The target is a bacterial acyl carrier protein: MSDQEILDKLRTILHDTFEIEVTRVTPEAQLFADLDLDSIDAVDLAIQLQKLTGKRIQPQDFKDIRSVADVISAVHRLMAV

The starting antibody Fv, numbered sequentially along each chain, is: VH: QVQLQESGPGLVKPSETLSLTCTVSGFSFGVLRAHWVRQAPGKGLEWLGVIKKRSKTSYNTPFTSRLTISVDTSKNQFSLKLSSVTAADTAVYYCARRDKKNNEHWGQGTLVTVSS VL: EIVLTQSPDFQSVTPKEKVTITCRASQSVSNYLHWYQQKPDQSPKLLIKHASTLMSGIPSRFSGSGSGTDFTLTINSLEAEDAATYYCQQYYDEPYTFGQGTKLEIK

Every structure and outcome here reflects how a prediction model sees the interface, and none comes from an experiment.

The first candidate carries heavy-chain H35D in CDR-H1. The starting design has no reliable placement on the target, so His35 has no contacts to describe. The result is a predicted loss, and the start remains the incumbent, the best design so far. The placement is still uncertain, so contacts cannot explain the drop.

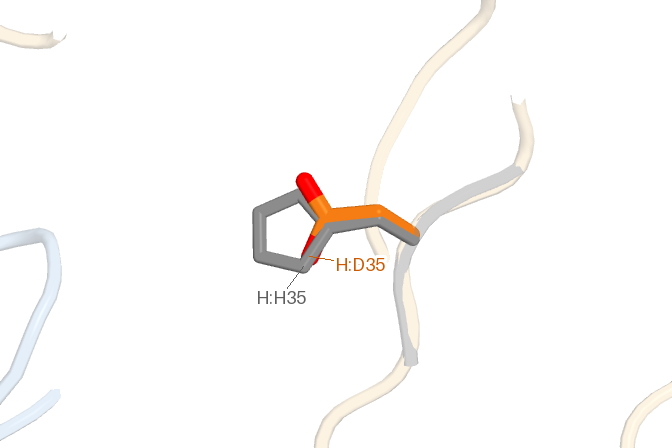
Heavy-chain H35D, with the old binder overlaid on the new pose: old side chains are gray, new ones orange and target residues blue, though none is near enough to appear here. In every panel, a dashed line is a polar contact in that particular model; the text follows the consensus of the predictions, so the two can differ.

Light-chain E94R reverses a charge in CDR-L3, where Glu94 likewise has no assignable partner. This brings a predicted gain, and the candidate becomes the incumbent. The antibody now adopts a defined pose, with Arg94 lying against target Glu21 and forming a salt bridge to it. The likely reason is that attraction replaces repulsion beside an acidic loop.

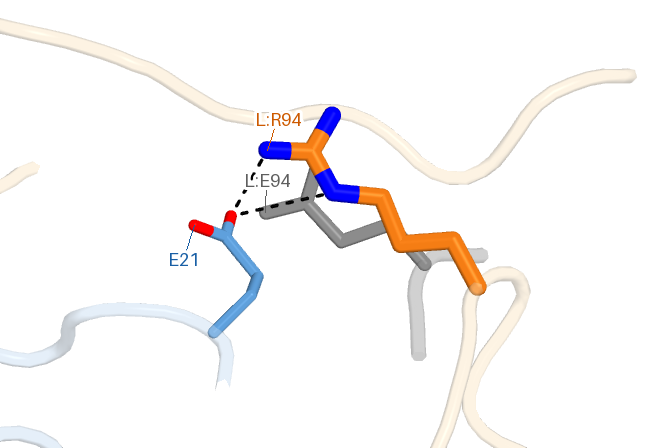
Light-chain E94R with target Glu21.

With Arg94 carried forward, light-chain Y32K alters CDR-L1. Tyr32 hydrogen-bonds to target Asp8 and rests against Arg11 and Val22. A large predicted loss follows, and the pose becomes uncertain. Lysine lacks the ring's broad packing surface, and its charge may be unwelcome near target Arg11.

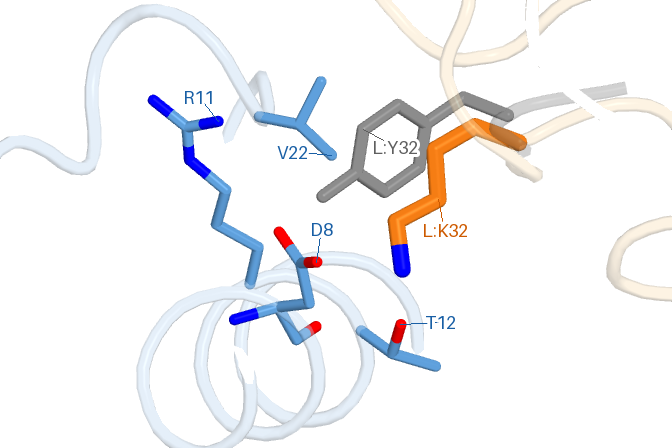
Light-chain Y32K overlaid on the earlier pose, with target Asp8, Arg11, Thr12 and Val22.

The next candidate pairs light-chain Y32R with light-chain Y92H, replacing the same Tyr32 and a CDR-L3 tyrosine that leans on target Thr23. The predicted loss is large, leaving no trustworthy contacts to inspect. Both mutations could disturb packing, but this pair cannot show how much each matters.

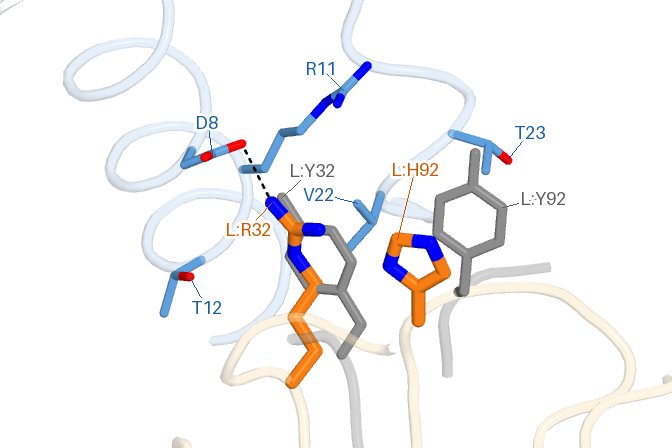
Light-chain Y32R and Y92H with target Asp8, Arg11, Thr12, Val22 and Thr23.

Heavy-chain N102T in CDR-H3 comes together with light-chain Y96F in CDR-L3. Asn102 only grazes target Asp16, and Tyr96 just brushes target Glu21. Together they give a predicted loss, and the antibody no longer settles into a clear position. Such faint contacts do little to explain this, and neither mutation can be singled out.

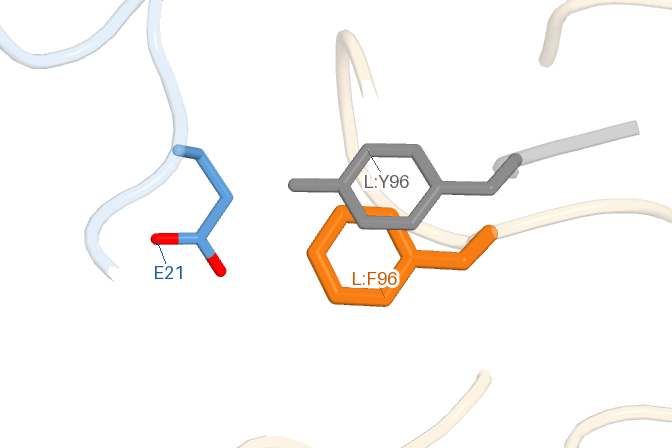
Light-chain Y96F with target Glu21.

Light-chain Y32I puts a branched, uncharged side chain where tyrosine meets target Asp8, Arg11 and Val22. It produces a large predicted loss, with no dependable pose. Because isoleucine adds no charge, repulsion cannot be the whole story at this position. The missing ring or hydroxyl is a likelier common cause.

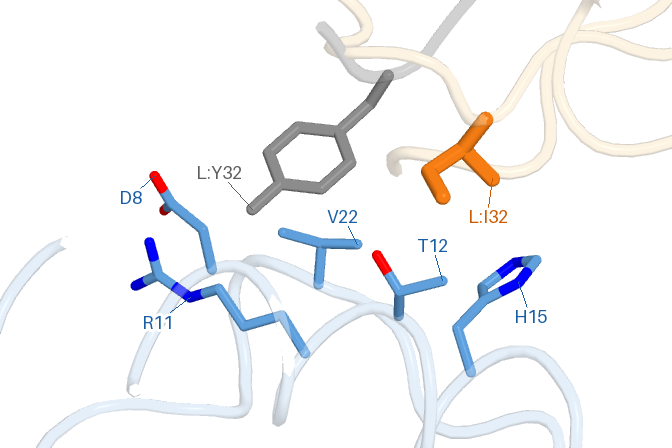
Light-chain Y32I with target Asp8, Arg11, Thr12, His15 and Val22.

In CDR-H2, heavy-chain R54G and K56I are tried together. Arg54 hydrogen-bonds to the backbone of target Asp36 and forms salt bridges with Asp38 and Asp41, while Lys56 sits against target Asp36. The outcome is a predicted loss, and the placement is unresolved. Removing two positive charges from a loop facing aspartates may be responsible, though their separate effects are not tested here.

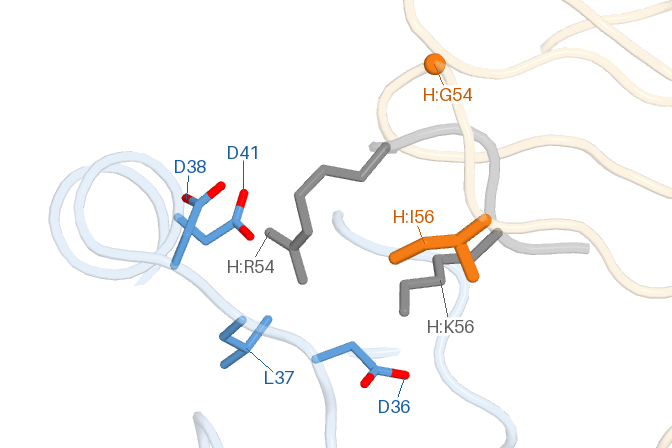
Heavy-chain R54G and K56I with target Asp36, Leu37, Asp38 and Asp41.

Light-chain Y32L offers a different hydrophobic shape in place of the tyrosine that bonds to target Asp8 and touches Arg11 and Val22. This too is a large predicted loss, and the pose is ill defined. Leucine fares like isoleucine, suggesting that hydrophobic bulk is insufficient wherever the side chain branches.

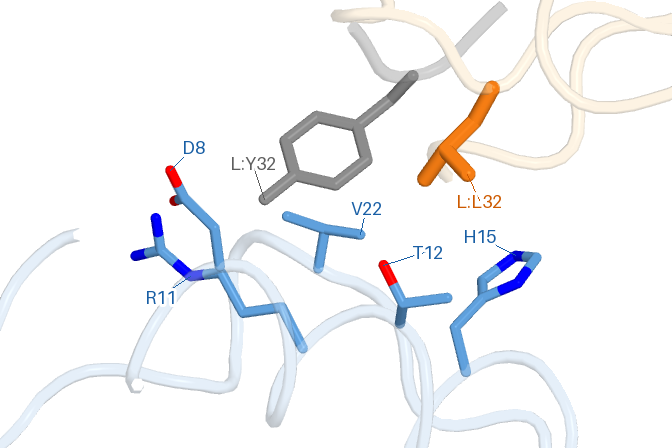
Light-chain Y32L with target Asp8, Arg11, Thr12, His15 and Val22.

Light-chain Y32R now appears alone, changing the residue beside target Asp8, Arg11 and Val22 while keeping light-chain Tyr92. The candidate shows a large predicted loss and cannot be placed reliably. Y32R is therefore enough to account for the earlier paired result, while the effect of Y92H stays unknown. Arginine's flat, hydrogen-bonding tip apparently cannot stand in for tyrosine's ring and hydroxyl.

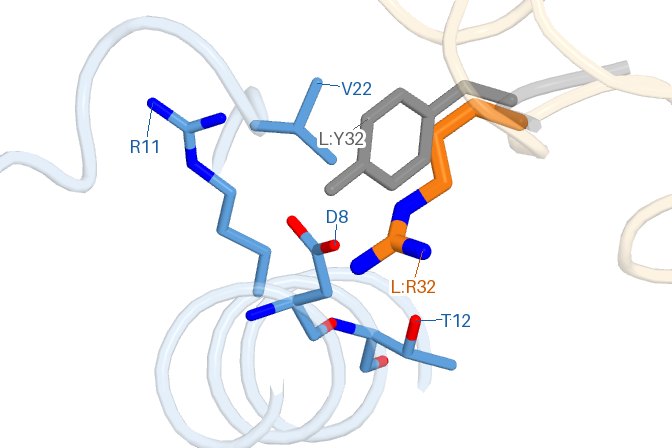
Light-chain Y32R overlaid on the earlier pose, with target Asp8, Arg11, Thr12 and Val22.

Heavy-chain R54G, on its own, removes the side chain that reaches target Asp36, Asp38 and Asp41. The prediction is essentially unchanged, and the incumbent keeps Arg54. Gly54 makes no consistent contact, and heavy-chain Ser58 loses its hydrogen bond to target Glu21, but heavy-chain Lys100 gains a salt bridge to target Asp44 that may compensate. The earlier CDR-H2 loss thus seems to stem from K56I or from the combination.

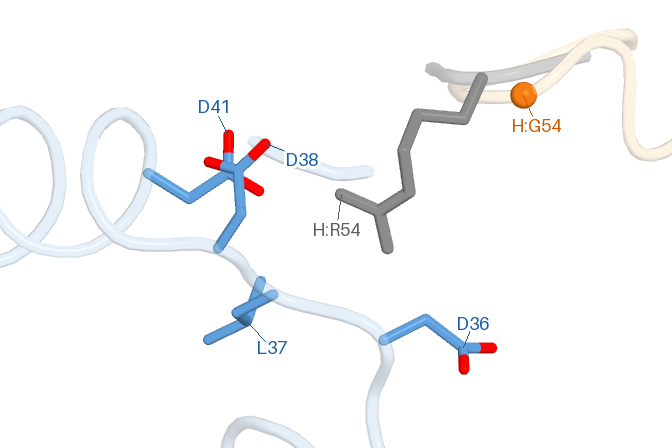
Heavy-chain R54G with target Asp36, Leu37, Asp38 and Asp41.

Light-chain Y96R replaces the CDR-L3 tyrosine that scarcely reaches target Glu21. A predicted gain makes this the incumbent, now carrying both E94R and Y96R. Arg96 forms salt bridges with target Glu19 and Glu21, hydrogen-bonds to the Glu19 backbone and lies along Glu21. A long, positive side chain probably suits this acidic loop because it can engage both carboxylates and backbone.

The contacts nearby shift as well. Heavy-chain Arg33 gains a salt bridge to target Glu19 and a hydrogen bond to the Asp16 backbone. Heavy-chain Lys52 trades its bonds with target Glu19 and Glu21 for one to the Phe18 backbone, and no longer sits near the like charge of target Arg24.

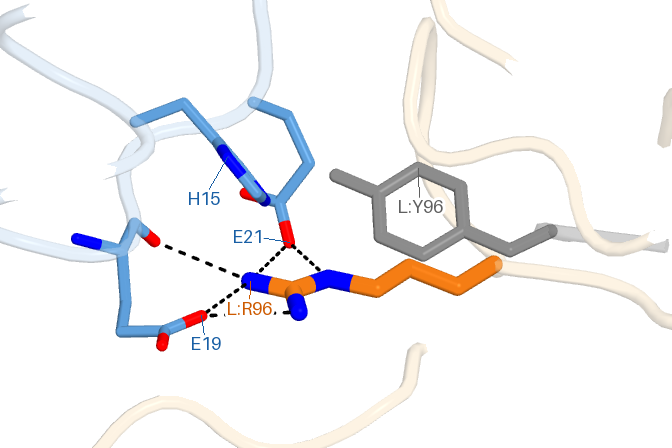
Light-chain Y96R with target His15, Glu19 and Glu21.

Also in CDR-L3, light-chain Y91N substitutes a small amide for a ring resting on target His15. The change registers as a predicted loss. Asn91 still touches His15 and adds hydrogen bonds to it through both side chain and backbone, while heavy-chain Lys53 gains a salt bridge to target Asp41. However, packing disappears between heavy-chain Lys52 and target Phe18, and between light-chain Arg96 and target Glu21. That looser fit may outweigh the new bonds.

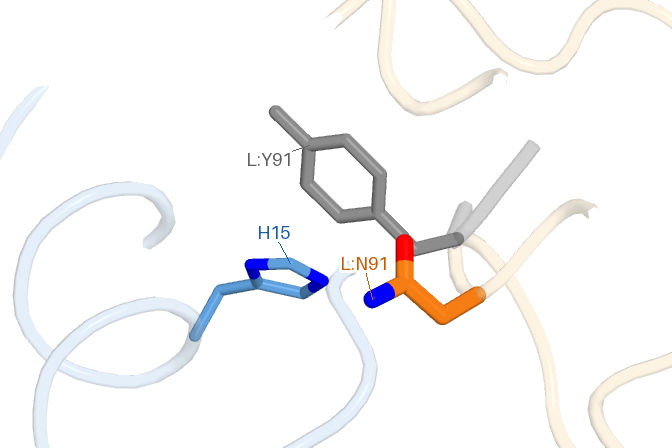
Light-chain Y91N with target His15.

Light-chain R94E restores the starting glutamate. In the incumbent, Arg94 packs and pairs with target Glu21 but also lies near the positive target Arg24. The reversal causes a large predicted loss, and the defined pose disappears. Charge matching with Glu21 appears to matter more than any repulsion from Arg24, even with light-chain Arg96 present.

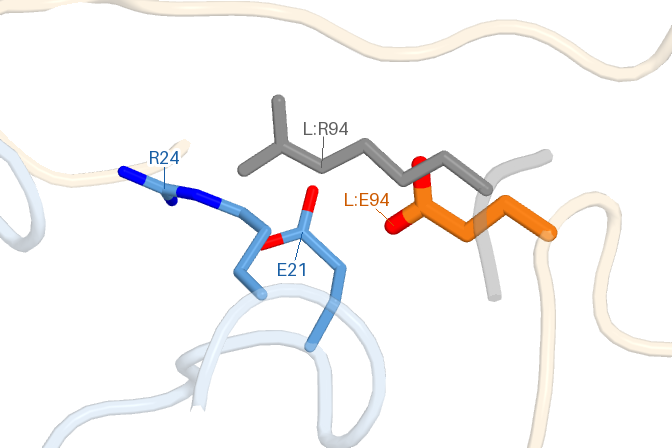
Light-chain R94E with target Glu21 and Arg24.

Heavy-chain K56I is next tested alone. In the current incumbent, Lys56 hydrogen-bonds to the backbone of target Asp36 and forms salt bridges with Asp38 and Asp41. A predicted loss results. Ile56 merely rests against Asp36, heavy-chain Val50 loses its packing with target Glu19, and heavy-chain Lys52 leaves target Phe18 and approaches Arg24. A new salt bridge from heavy-chain Lys53 to target Asp41 seems unable to make up for a nonpolar residue facing the aspartates.

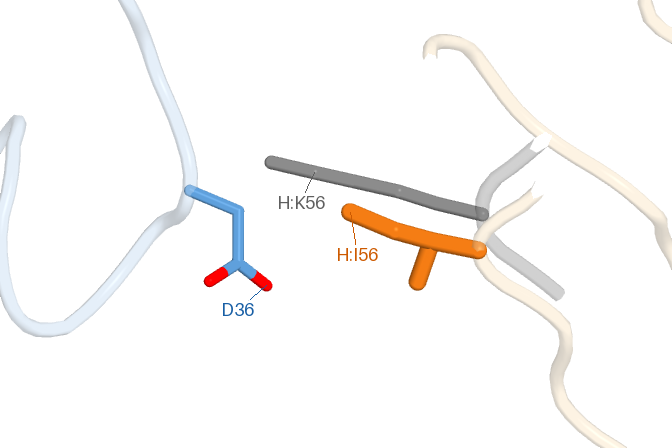
Heavy-chain K56I with target Asp36, the old binder overlaid on the new pose.

Another candidate combines heavy-chain K53N in CDR-H2 with light-chain Y91T. Lys53 forms a salt bridge with target Asp44, and Tyr91 lies against target His15. The pair delivers a large predicted gain and becomes the incumbent. Asn53 hydrogen-bonds to the backbone of target Asp36, while Thr91 both touches and hydrogen-bonds to His15.

Heavy-chain Arg33 exchanges its bonds to target Asp16 and Glu19 for packing against Phe18 and a salt bridge with Asp41. Heavy-chain Val50 loses its packing with target Glu19, and heavy-chain Lys52 comes near target Arg24. The smaller side chains may let the interface settle more favorably, but neither mutation can take the credit alone. Hydrogen bonding to His15 is unlikely to be the full explanation, since light-chain Asn91 also provides it.

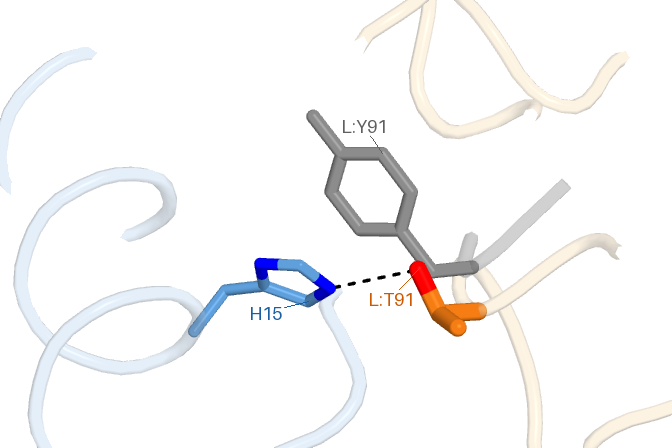
Light-chain Y91T with target His15.

This candidate is the best of the series. It carries heavy-chain K53N and light-chain Y91T, E94R and Y96R, with a confidently modelled interface and a large predicted gain over the start.

Its sequence is: VH: QVQLQESGPGLVKPSETLSLTCTVSGFSFGVLRAHWVRQAPGKGLEWLGVIKNRSKTSYNTPFTSRLTISVDTSKNQFSLKLSSVTAADTAVYYCARRDKKNNEHWGQGTLVTVSS VL: EIVLTQSPDFQSVTPKEKVTITCRASQSVSNYLHWYQQKPDQSPKLLIKHASTLMSGIPSRFSGSGSGTDFTLTINSLEAEDAATYYCQQTYDRPRTFGQGTKLEIK

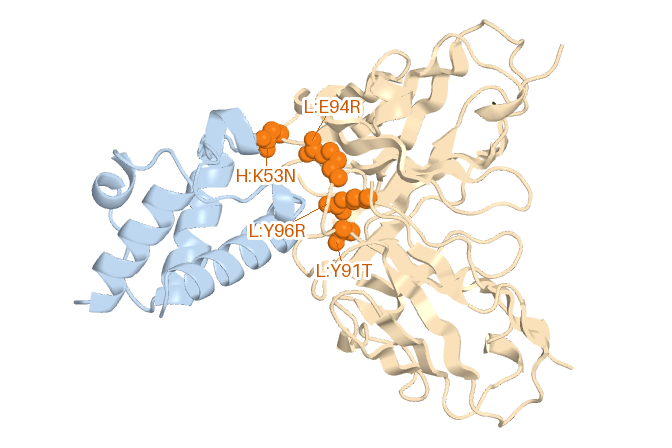
The whole final complex, with the target pale blue, the antibody pale orange and side chains that differ from the start as orange spheres.

Against this target, the predictions favor well-placed positive charge facing two acidic patches. At target Glu19 and Glu21, they favor arginines at light-chain positions 94 and 96, alongside heavy-chain His35, which hydrogen-bonds to Glu19. At the other patch, heavy-chain Lys52, Arg54 and Arg33 pair with target Asp36, Asp38 and Asp41 respectively, and heavy-chain Lys56 rests against Asp36. Not every salt bridge appears necessary: heavy-chain Arg54 is dispensable in an earlier incumbent, and neutral heavy-chain Asn53 is favored when accompanied by light-chain Thr91.

Beside these charges, the predictions favor side chains that combine packing with hydrogen bonding. Light-chain Tyr32 outperforms every replacement tried, and in the final model it bonds to target Thr12 and lies against His15 and Val22. Light-chain Thr91, Tyr92 and Asp93 cover target His15, Val22 and Thr23, while light-chain His50 bonds to target Asp16. The predicted choices to avoid are aliphatic or basic residues at light-chain 32, acidic residues at light-chain 94 or heavy-chain 35, isoleucine at heavy-chain 56, and asparagine as a lone change at light-chain 91.